# Fitting an antibody to a cysteine-rich protein

How can an antibody grip a surface that mixes charged side chains, aromatic rings and exposed loop backbone? Burying a ring can be favorable, but each polar group buried beside it gives up water and needs a new partner. That is the problem posed by the target, a CPCC family cysteine-rich protein from Allisonella.

Target sequence: MEEADRSHICPVCRKHKFKWFNASEECSVCGWIDDAVQEKYPDWGGCQNDMSLNEARKAYKEGRPIE

Starting antibody Fv: VH: QVQLQESGAEVMKPGASVKISCKATGYTSTSNLMEWMKQRPGGGLEYIGEIYLDDGSTYYNEKFKGKATFTADTSSNTAYMQLSSLTSEDSAVYYCARPANGRMYWGQGTTLTVSS VL: DIELTQSPATLSVTPGDSVSLSCRASQSIGYSLHWYQQKSHEPPRLLIKYATTLQSGIPSRFSGSGSGTDFTLSINSVETEDFGMYFCGQVYNELITFGGGTKLEIK

Co-folded model of the target and the binder:
Amino acid sequence: MEEADRSHICPVCRKHKFKWFNASEECSVCGWIDDAVQEKYPDWGGCQNDMSLNEARKAYKEGRPIE
Amino acid sequence: QVQLQESGAEVMKPGASVKISCKATGYTSTSNLMEWMKQRPGGGLEYIGEIYLDDGSTYYNEKFKGKATFTADTSSNTAYMQLSSLTSEDSAVYYCARPANGRMYWGQGTTLTVSS
Amino acid sequence: DIELTQSPATLSVTPGDSVSLSCRASQSIGYSLHWYQQKSHEPPRLLIKYATTLQSGIPSRFSGSGSGTDFTLSINSVETEDFGMYFCGQVYNELITFGGGTKLEIK
Repeated sequence: MEEADRSHICPVCRKHKFKWFNASEECSVCGWIDDAVQEKYPDWGGCQNDMSLNEARKAYKEGRPIE
Repeated sequence: QVQLQESGAEVMKPGASVKISCKATGYTSTSNLMEWMKQRPGGGLEYIGEIYLDDGSTYYNEKFKGKATFTADTSSNTAYMQLSSLTSEDSAVYYCARPANGRMYWGQGTTLTVSS
Repeated sequence: DIELTQSPATLSVTPGDSVSLSCRASQSIGYSLHWYQQKSHEPPRLLIKYATTLQSGIPSRFSGSGSGTDFTLSINSVETEDFGMYFCGQVYNELITFGGGTKLEIK
């Protein structure tokens, strides 16, 4: 598997393109830190981000900060 | 509470096929992923692959391509795994597992015995 | 494939002892390492996710540490209900893999 070839769009805001797969990059728009575990398990918090992906999506939609 | 109920134990002949079911019950708002694991006697766990119950999309460990086939019945929230061309190497306990509510839920396991 | 190597294979201890179980990954996986407990005739139970995050309902005598390639599950003052198998598993990429397990048994 080639990590470098897996750039992808921030799953929270969908406005930022991460350069590297699962490299802990922070989204410049919403603050979500790239984490393949949280994308696979969107109900899991306490990973790179304290919020789960689902919680972060809801917070972003409501205009609240991502943590 | 999320609960995963697998179908009962199976005794099969070599060359046959078997279909194992995993029904998810309980309240969850956010997860449709079901993963499948194999555990041989006295052994470790092997990941077989996964299916999303909402759209049927799948991913297979290359080792199990051609052996395992996943399907789902979204209306009953049930995942299925078919194992084909059974051999004694397929004798194992098979688990479904579902990430939800910040946790990982596991079925009770389905014991498959393939008689030589 | 990312290989996980657990050591020791068997760890014999007396209740009250403190122990450490090792899991080593064949490549860096950041914190994407999870610890499971499996008792006889039961499915695995998630103890620690993401290397260090203790699951709700798991006693505080369990802790996880490490990152990258070297991970440790620690049990402070083993109790009789802690005997059984312990597996590490990684979810760094699409292919999930598990270690071979460590059996924690009574001396």

All structures and binding outcomes here are computed, not measured. Numbering runs sequentially along each chain. Binder residues are marked VH or VL, and unmarked residues belong to the target. Each variant is built on the current lead, initially the starting Fv, and compared with it.

## The VL face and CDR-H3

Does a variant with VL K49->R, VL T53->R and VL Y92->R outperform the starting design? No, it is predicted to underperform badly. In the lead, VL K49 lies against W44 and hydrogen-bonds to the G45 backbone, VL T53 bonds to the G46 backbone, and VL Y92 rests on E3 and N22. Three bulky cations may fit these places poorly, but the variant has no reliable pose, and no single swap can be blamed.

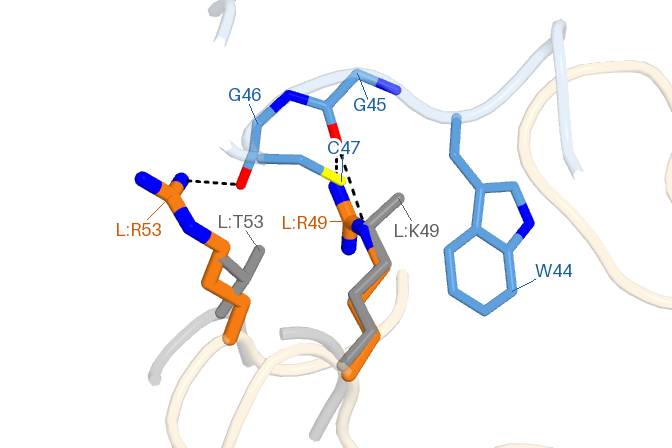
VL K49->R and VL T53->R beside target W44 to C47, with old side chains gray, new ones orange and target residues blue. These views use one predicted model apiece and draw its polar contacts as dashes; the text goes by what most predictions agree on, which may be fewer bonds.

Would VH P99->L disrupt binding? Yes, predicted binding is severely disrupted. The proline sits against Y41, while the leucine variant cannot be placed with confidence. Both residues are nonpolar, so proline's compact shape or its restraint on CDR-H3 probably matters.

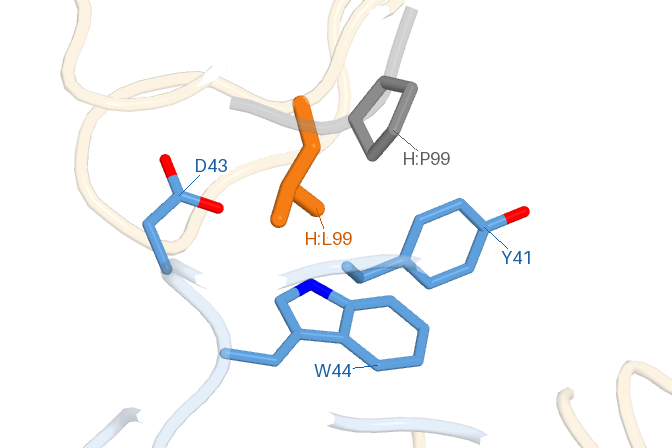
VH P99->L near target Y41, D43 and W44.

In what direction, if any, would VH N101->I move binding? Downward, by prediction. Isoleucine presses against D43, which asparagine only grazes, but neighboring VH G102 loses its backbone hydrogen bond to D43. In this loop, the added packing seems not to repay that loss.

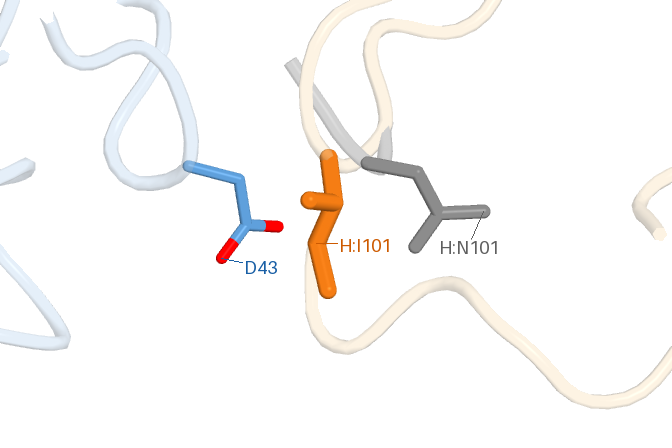
VH N101->I beside target D43.

Plainly, does VL N93->D help or harm? Neither, really: predicted binding is about the same, and the swap is not kept. Asparagine has no steady contact, and aspartate only brushes R6, F21 and K40, forming no salt bridge with either cation.

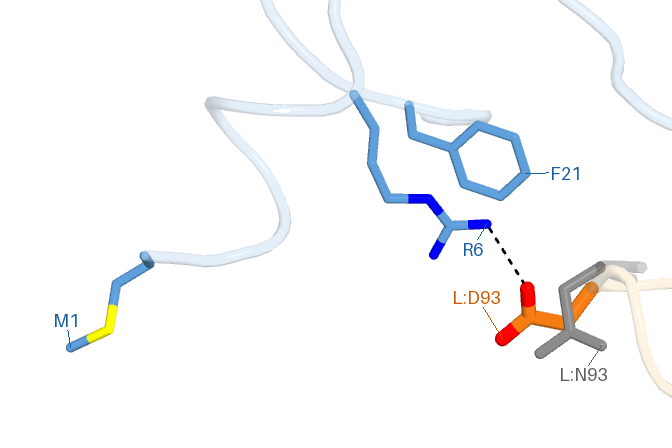
VL N93->D near target M1, R6 and F21.

Is combining VH G102->N, VH R103->E and VL T53->K harmful or helpful? It is predicted to be helpful, and this variant becomes the current lead. VH N102 keeps the backbone bond to D43 and adds a hydrogen bond to the G45 backbone, while VH E103 preserves a backbone bond to W44. Against that, VL K53 only skims G46, and VH M104 leaves W44. The new bond may outweigh these losses, though no swap is tested alone.

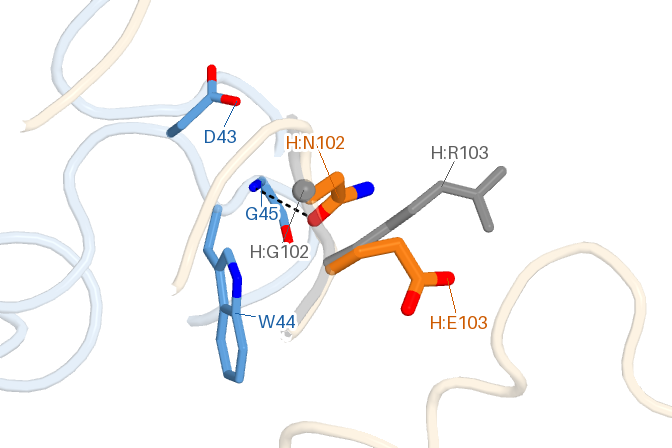
VH G102->N and VH R103->E along target D43, W44 and G45.

## Around target K40, Y41 and N22

Does a variant with VH S31->A, VH P99->L and VL Y92->F outperform the current lead? No, its predicted binding is far weaker, and its pose is uncertain. In the lead, VH S31 has no steady partner, VH P99 meets Y41, and VL Y92 holds N22 through packing and a backbone bond. The proline swap is the natural suspect, given its earlier result alone.

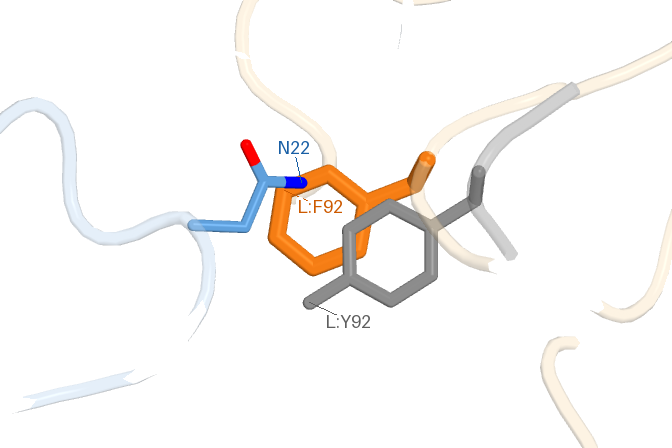
VL Y92->F beside target N22.

Would VH P99->R, VH M104->A and VL Y50->W together disrupt binding? Yes, modelled binding falls sharply, with no dependable pose. Both VH positions ordinarily pack against Y41, so arginine brings charge to that ring while alanine withdraws cover. VL Y50 hydrogen-bonds to D35 and lies across V37, C47 and Q48, where the larger tryptophan may not fit. Any of these changes could contribute.

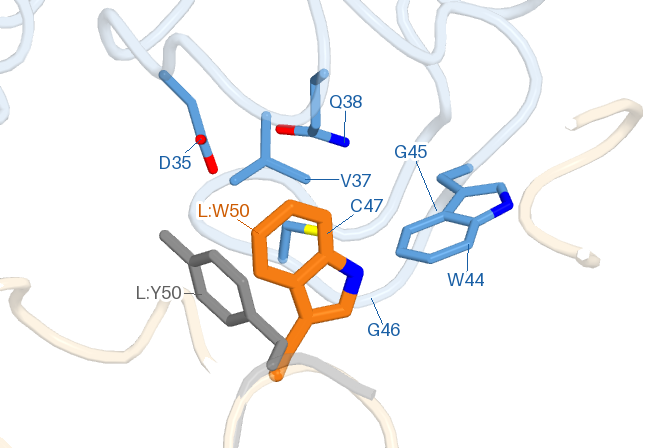
VL Y50->W, laid onto the earlier design's pose, near target D35, V37, W44 and C47.

Which way would VL S32->K move binding? It is predicted to stay put, and serine remains. Serine just reaches V37, whereas lysine packs there and hydrogen-bonds to N22. The extra contacts bring no clear gain, perhaps because ordering and desolvating a lysine has its own cost.

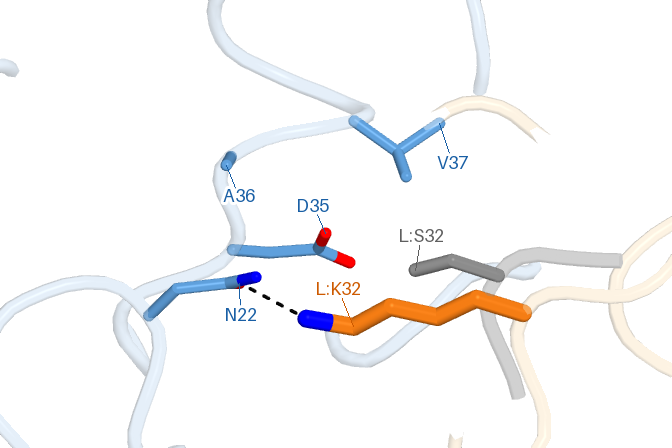
VL S32->K among target N22, D35, A36 and V37.

Does VH E35->K help or harm? It harms predicted binding greatly. Glutamate both touches Y41 and hydrogen-bonds to it, a natural role for a carboxylate facing a tyrosine hydroxyl. Lysine cannot accept that bond and may repel K40, although there is no trustworthy pose to confirm this.

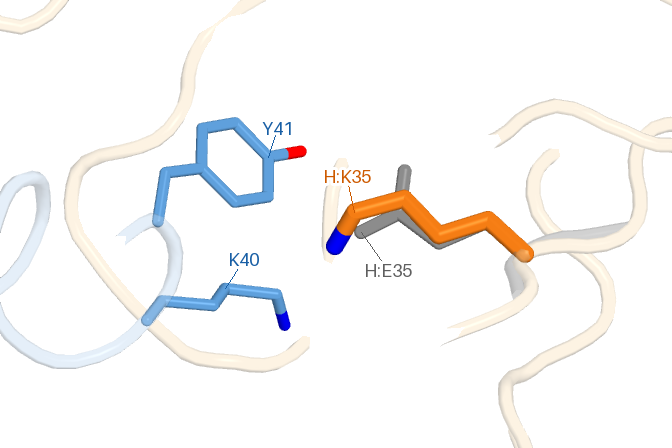
VH E35->K, laid onto the earlier design's pose, beside target K40 and Y41.

Is the set VH E50->L, VH N102->S and VL I96->V harmful or helpful to the complex? Very harmful, in the prediction. VH L50 forfeits the salt bridge to K40, and the shorter VL V96 loses close packing on that same lysine. VH S102 retains the bonds to D43 and G45, which points suspicion toward the swaps around K40. VH E35 picks up a salt bridge to K40 and VH M104 regains W44, apparently without making up the difference.

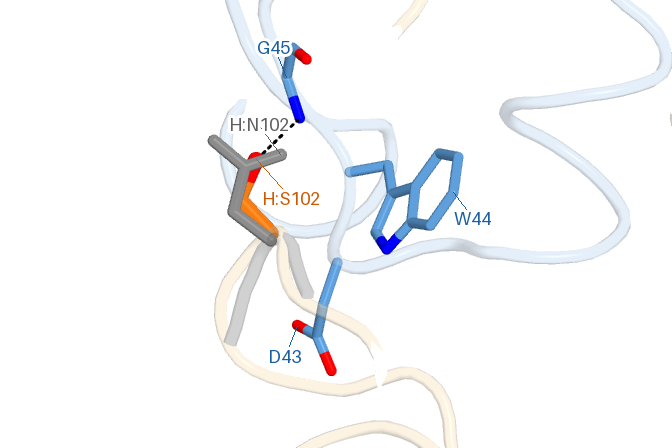
VH N102->S beside target D43, W44 and G45.

## CDR-H3 and CDR-L3

Does the VH A100->G variant outperform the current lead? Yes, it is predicted to bind better, and it takes over as lead. Alanine grazes D43, and glycine grazes both D43 and W44, while VH S29 gains a hydrogen bond to D43. The direct contacts explain little, but removing a methyl group may let the loops settle more closely.

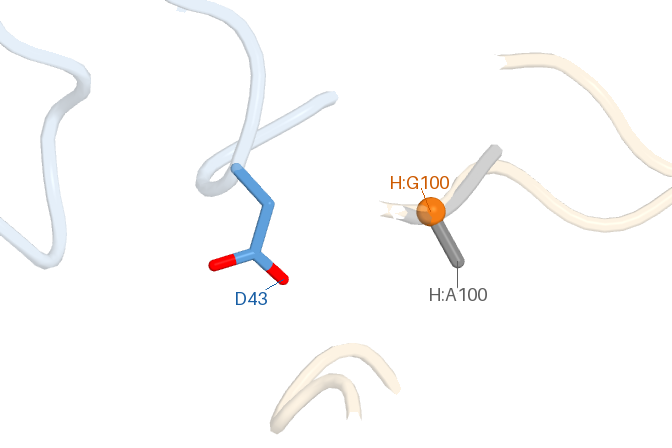
VH A100->G next to target D43.

Would VH N101->T, VL V91->T and VL N93->D disrupt binding? No, they enhance predicted binding, and all three carry forward. VH T101 still only brushes D43, and VL T91 packs against K40 and Y41 just as the similarly shaped valine does. VL D93 firms up a faint contact with F21, while VH L33 loses its packing on K40. The aspartate swap is neutral alone in the starting design, so the source of this gain is unresolved.

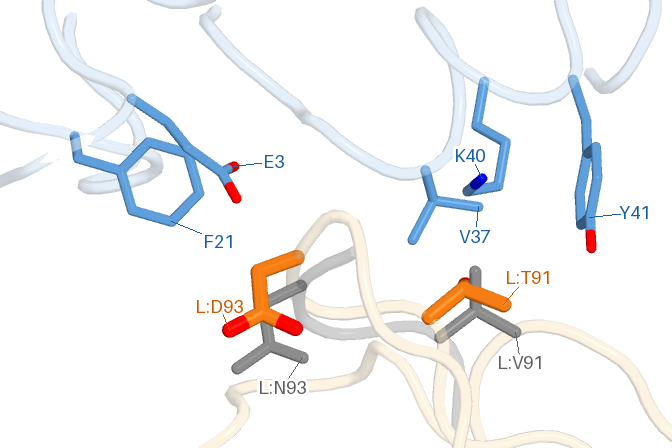
VL V91->T and VL N93->D near target F21, V37, K40 and Y41.

In what direction would VL E94->N move binding? In neither, by prediction, so glutamate stays. Asparagine gives up the salt bridge to R6 for a glancing contact with K40, and VL T91 stops packing against K40. The bridge to R6 seems dispensable, possibly because water competes well for both charges.

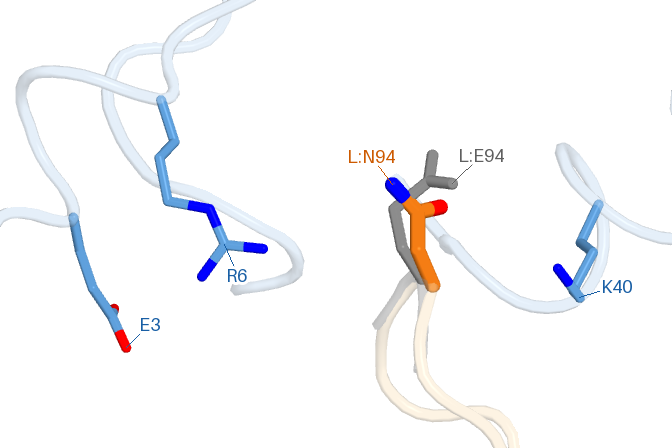
VL E94->N near target E3, R6 and K40.

## CDR-H1 and the VL loops

Do VH L33->D, VL K49->R and VL T91->Y help or harm? They do great harm to computed binding. VH D33 loses leucine's packing on Y41 and puts a charge by the ring. VL Y91 keeps Y41 but not K40, and neighboring VL Y92 loses its F21 packing and N22 bond, hinting at crowding. VL R49 preserves lysine's contacts with W44 and G45, although VL K53 trades its G46 hydrogen bond for packing. The damage may be shared.

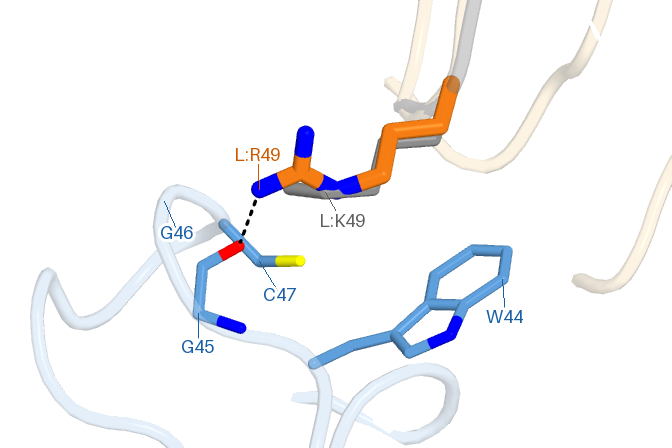
VL K49->R along target W44, G45, G46 and C47.

Is combining VH S29->G, VH T101->I and VL E94->D harmful or helpful? It is predicted to be roughly neutral, and the lead stands. Glycine loses serine's hydrogen bond to D43, isoleucine adds packing there, and aspartate keeps the salt bridge to R6. VH M104 also regains W44. This time isoleucine costs no backbone bond at VH 102, so its effect may depend on the surrounding loop.

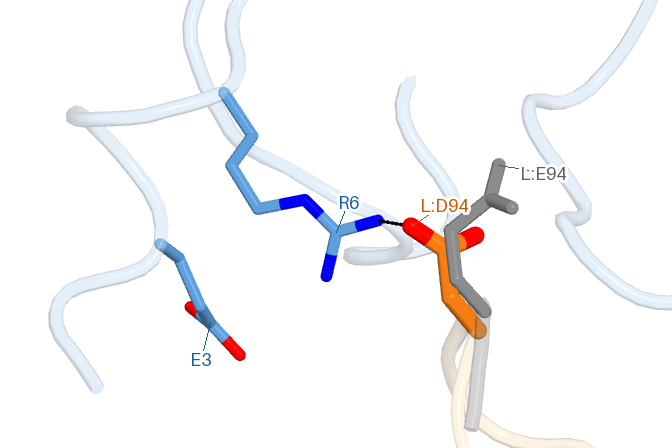
VL E94->D beside target E3 and R6.

Does a variant with VH L33->V, VL K53->E and VL D93->I outperform the current lead? No, it is expected to bind far less well. The shorter VH V33 no longer packs against Y41. VL K53 bonds to the G46 backbone in this lead, and glutamate, lacking a side-chain donor, loses that bond. VL I93 shifts from F21 to E3, and VL E94 lets go of R6. Lost Y41 packing recurs with both VH L33 swaps, though neither is isolated.

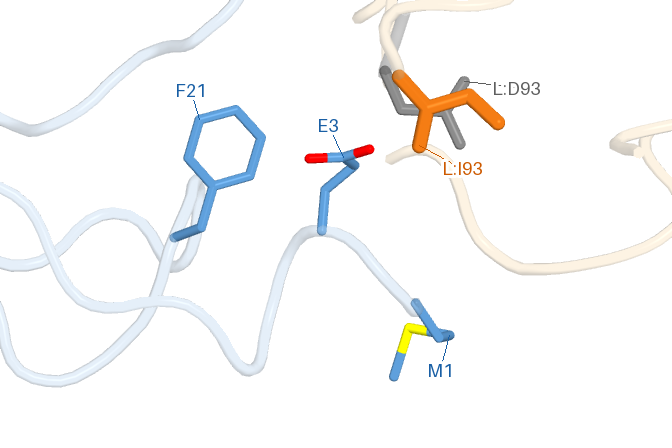
VL D93->I near target M1, E3 and F21.

Would VH S31->R, VL Y50->R and VL Y92->L disrupt binding? Yes, predicted binding weakens. VL R50 keeps much of tyrosine's packing and forms a salt bridge to D35, but VH R31 abandons serine's contact with P42. VL L92 still covers F21 and N22, without the backbone bond to N22. Elsewhere some packing is gained, while the hydrogen bonds from VH S29 and VL K53 disappear. One attractive charge pair does not guarantee a better interface.

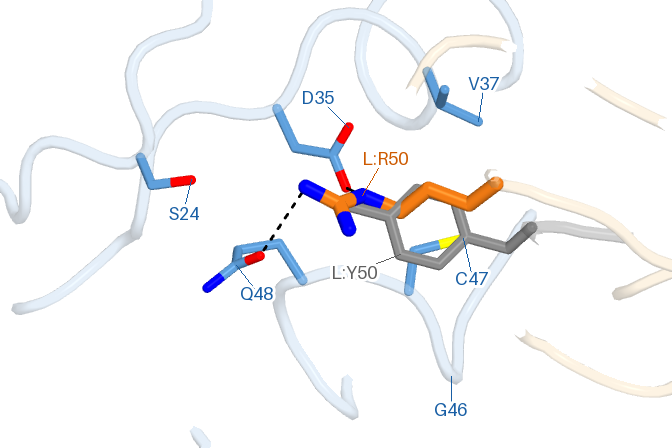
VL Y50->R among target D35, V37, C47 and Q48.

Where would VH Y52->F, VH N102->R and VL Y50->F move binding? Steeply downward in the prediction, leaving no credible pose. VH Y52 has no steady contact to lose. VH N102 bonds to the D43 and G45 backbone, where arginine may be too bulky. Phenylalanine at VL 50 lacks the hydroxyl available for bonding to D35 and Q48. Either of those two swaps is a plausible cause.

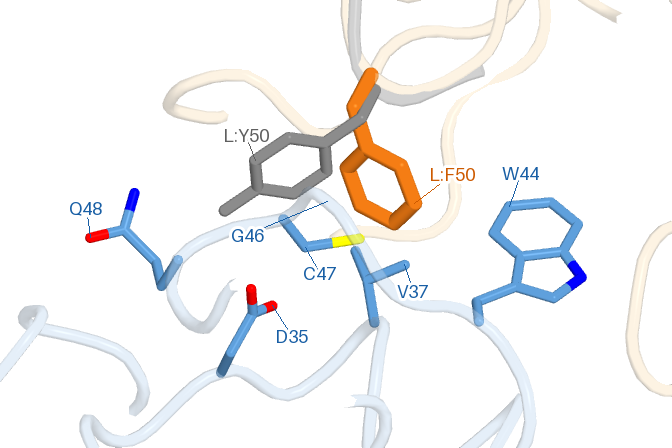
VL Y50->F, laid onto the earlier design's pose, near target D35, V37, C47 and Q48.

## The whole interface

The best design carries VH A100->G, VH N101->T, VH G102->N, VH R103->E, VL T53->K, VL V91->T and VL N93->D. Its interface is confidently modelled, and its predicted binding is far better than that of the start.

Final sequence: VH: QVQLQESGAEVMKPGASVKISCKATGYTSTSNLMEWMKQRPGGGLEYIGEIYLDDGSTYYNEKFKGKATFTADTSSNTAYMQLSSLTSEDSAVYYCARPGTNEMYWGQGTTLTVSS VL: DIELTQSPATLSVTPGDSVSLSCRASQSIGYSLHWYQQKSHEPPRLLIKYATKLQSGIPSRFSGSGSGTDFTLSINSVETEDFGMYFCGQTYDELITFGGGTKLEIK

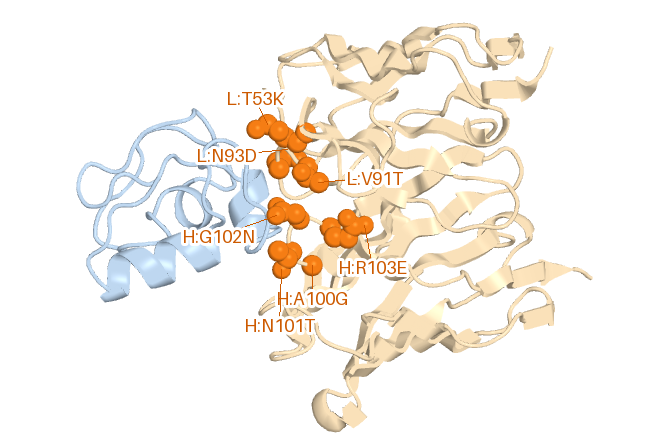
The final complex, with the target pale blue, the binder pale orange and side chains that differ from the start as orange spheres.

The predictions favor a snug enclosure for target Y41: compact VH P99, nonpolar VH L33 and VH M104, and a hydrogen-bond acceptor at VH E35. Single swaps support the proline and glutamate most directly. Next door, K40 appears to want an acid at VH 50, with packing from VL I96 and a small residue at VL 91.

Along target D43 to G46, the models favor backbone hydrogen bonding, with glycine at VH 100 and a modest polar side chain at VH 102. VL L46 and VL K49 cover W44, and VL Y50 supplies both a ring and a hydroxyl to the patch around D35. VL 32 and VL 94 look more tolerant.

The changes to avoid, on these predictions, are reversing the charge at VH 35 and replacing VH P99 with a larger residue. Combined swaps also caution against stripping the partners of K40, shortening VH L33, and crowding the interface with arginines.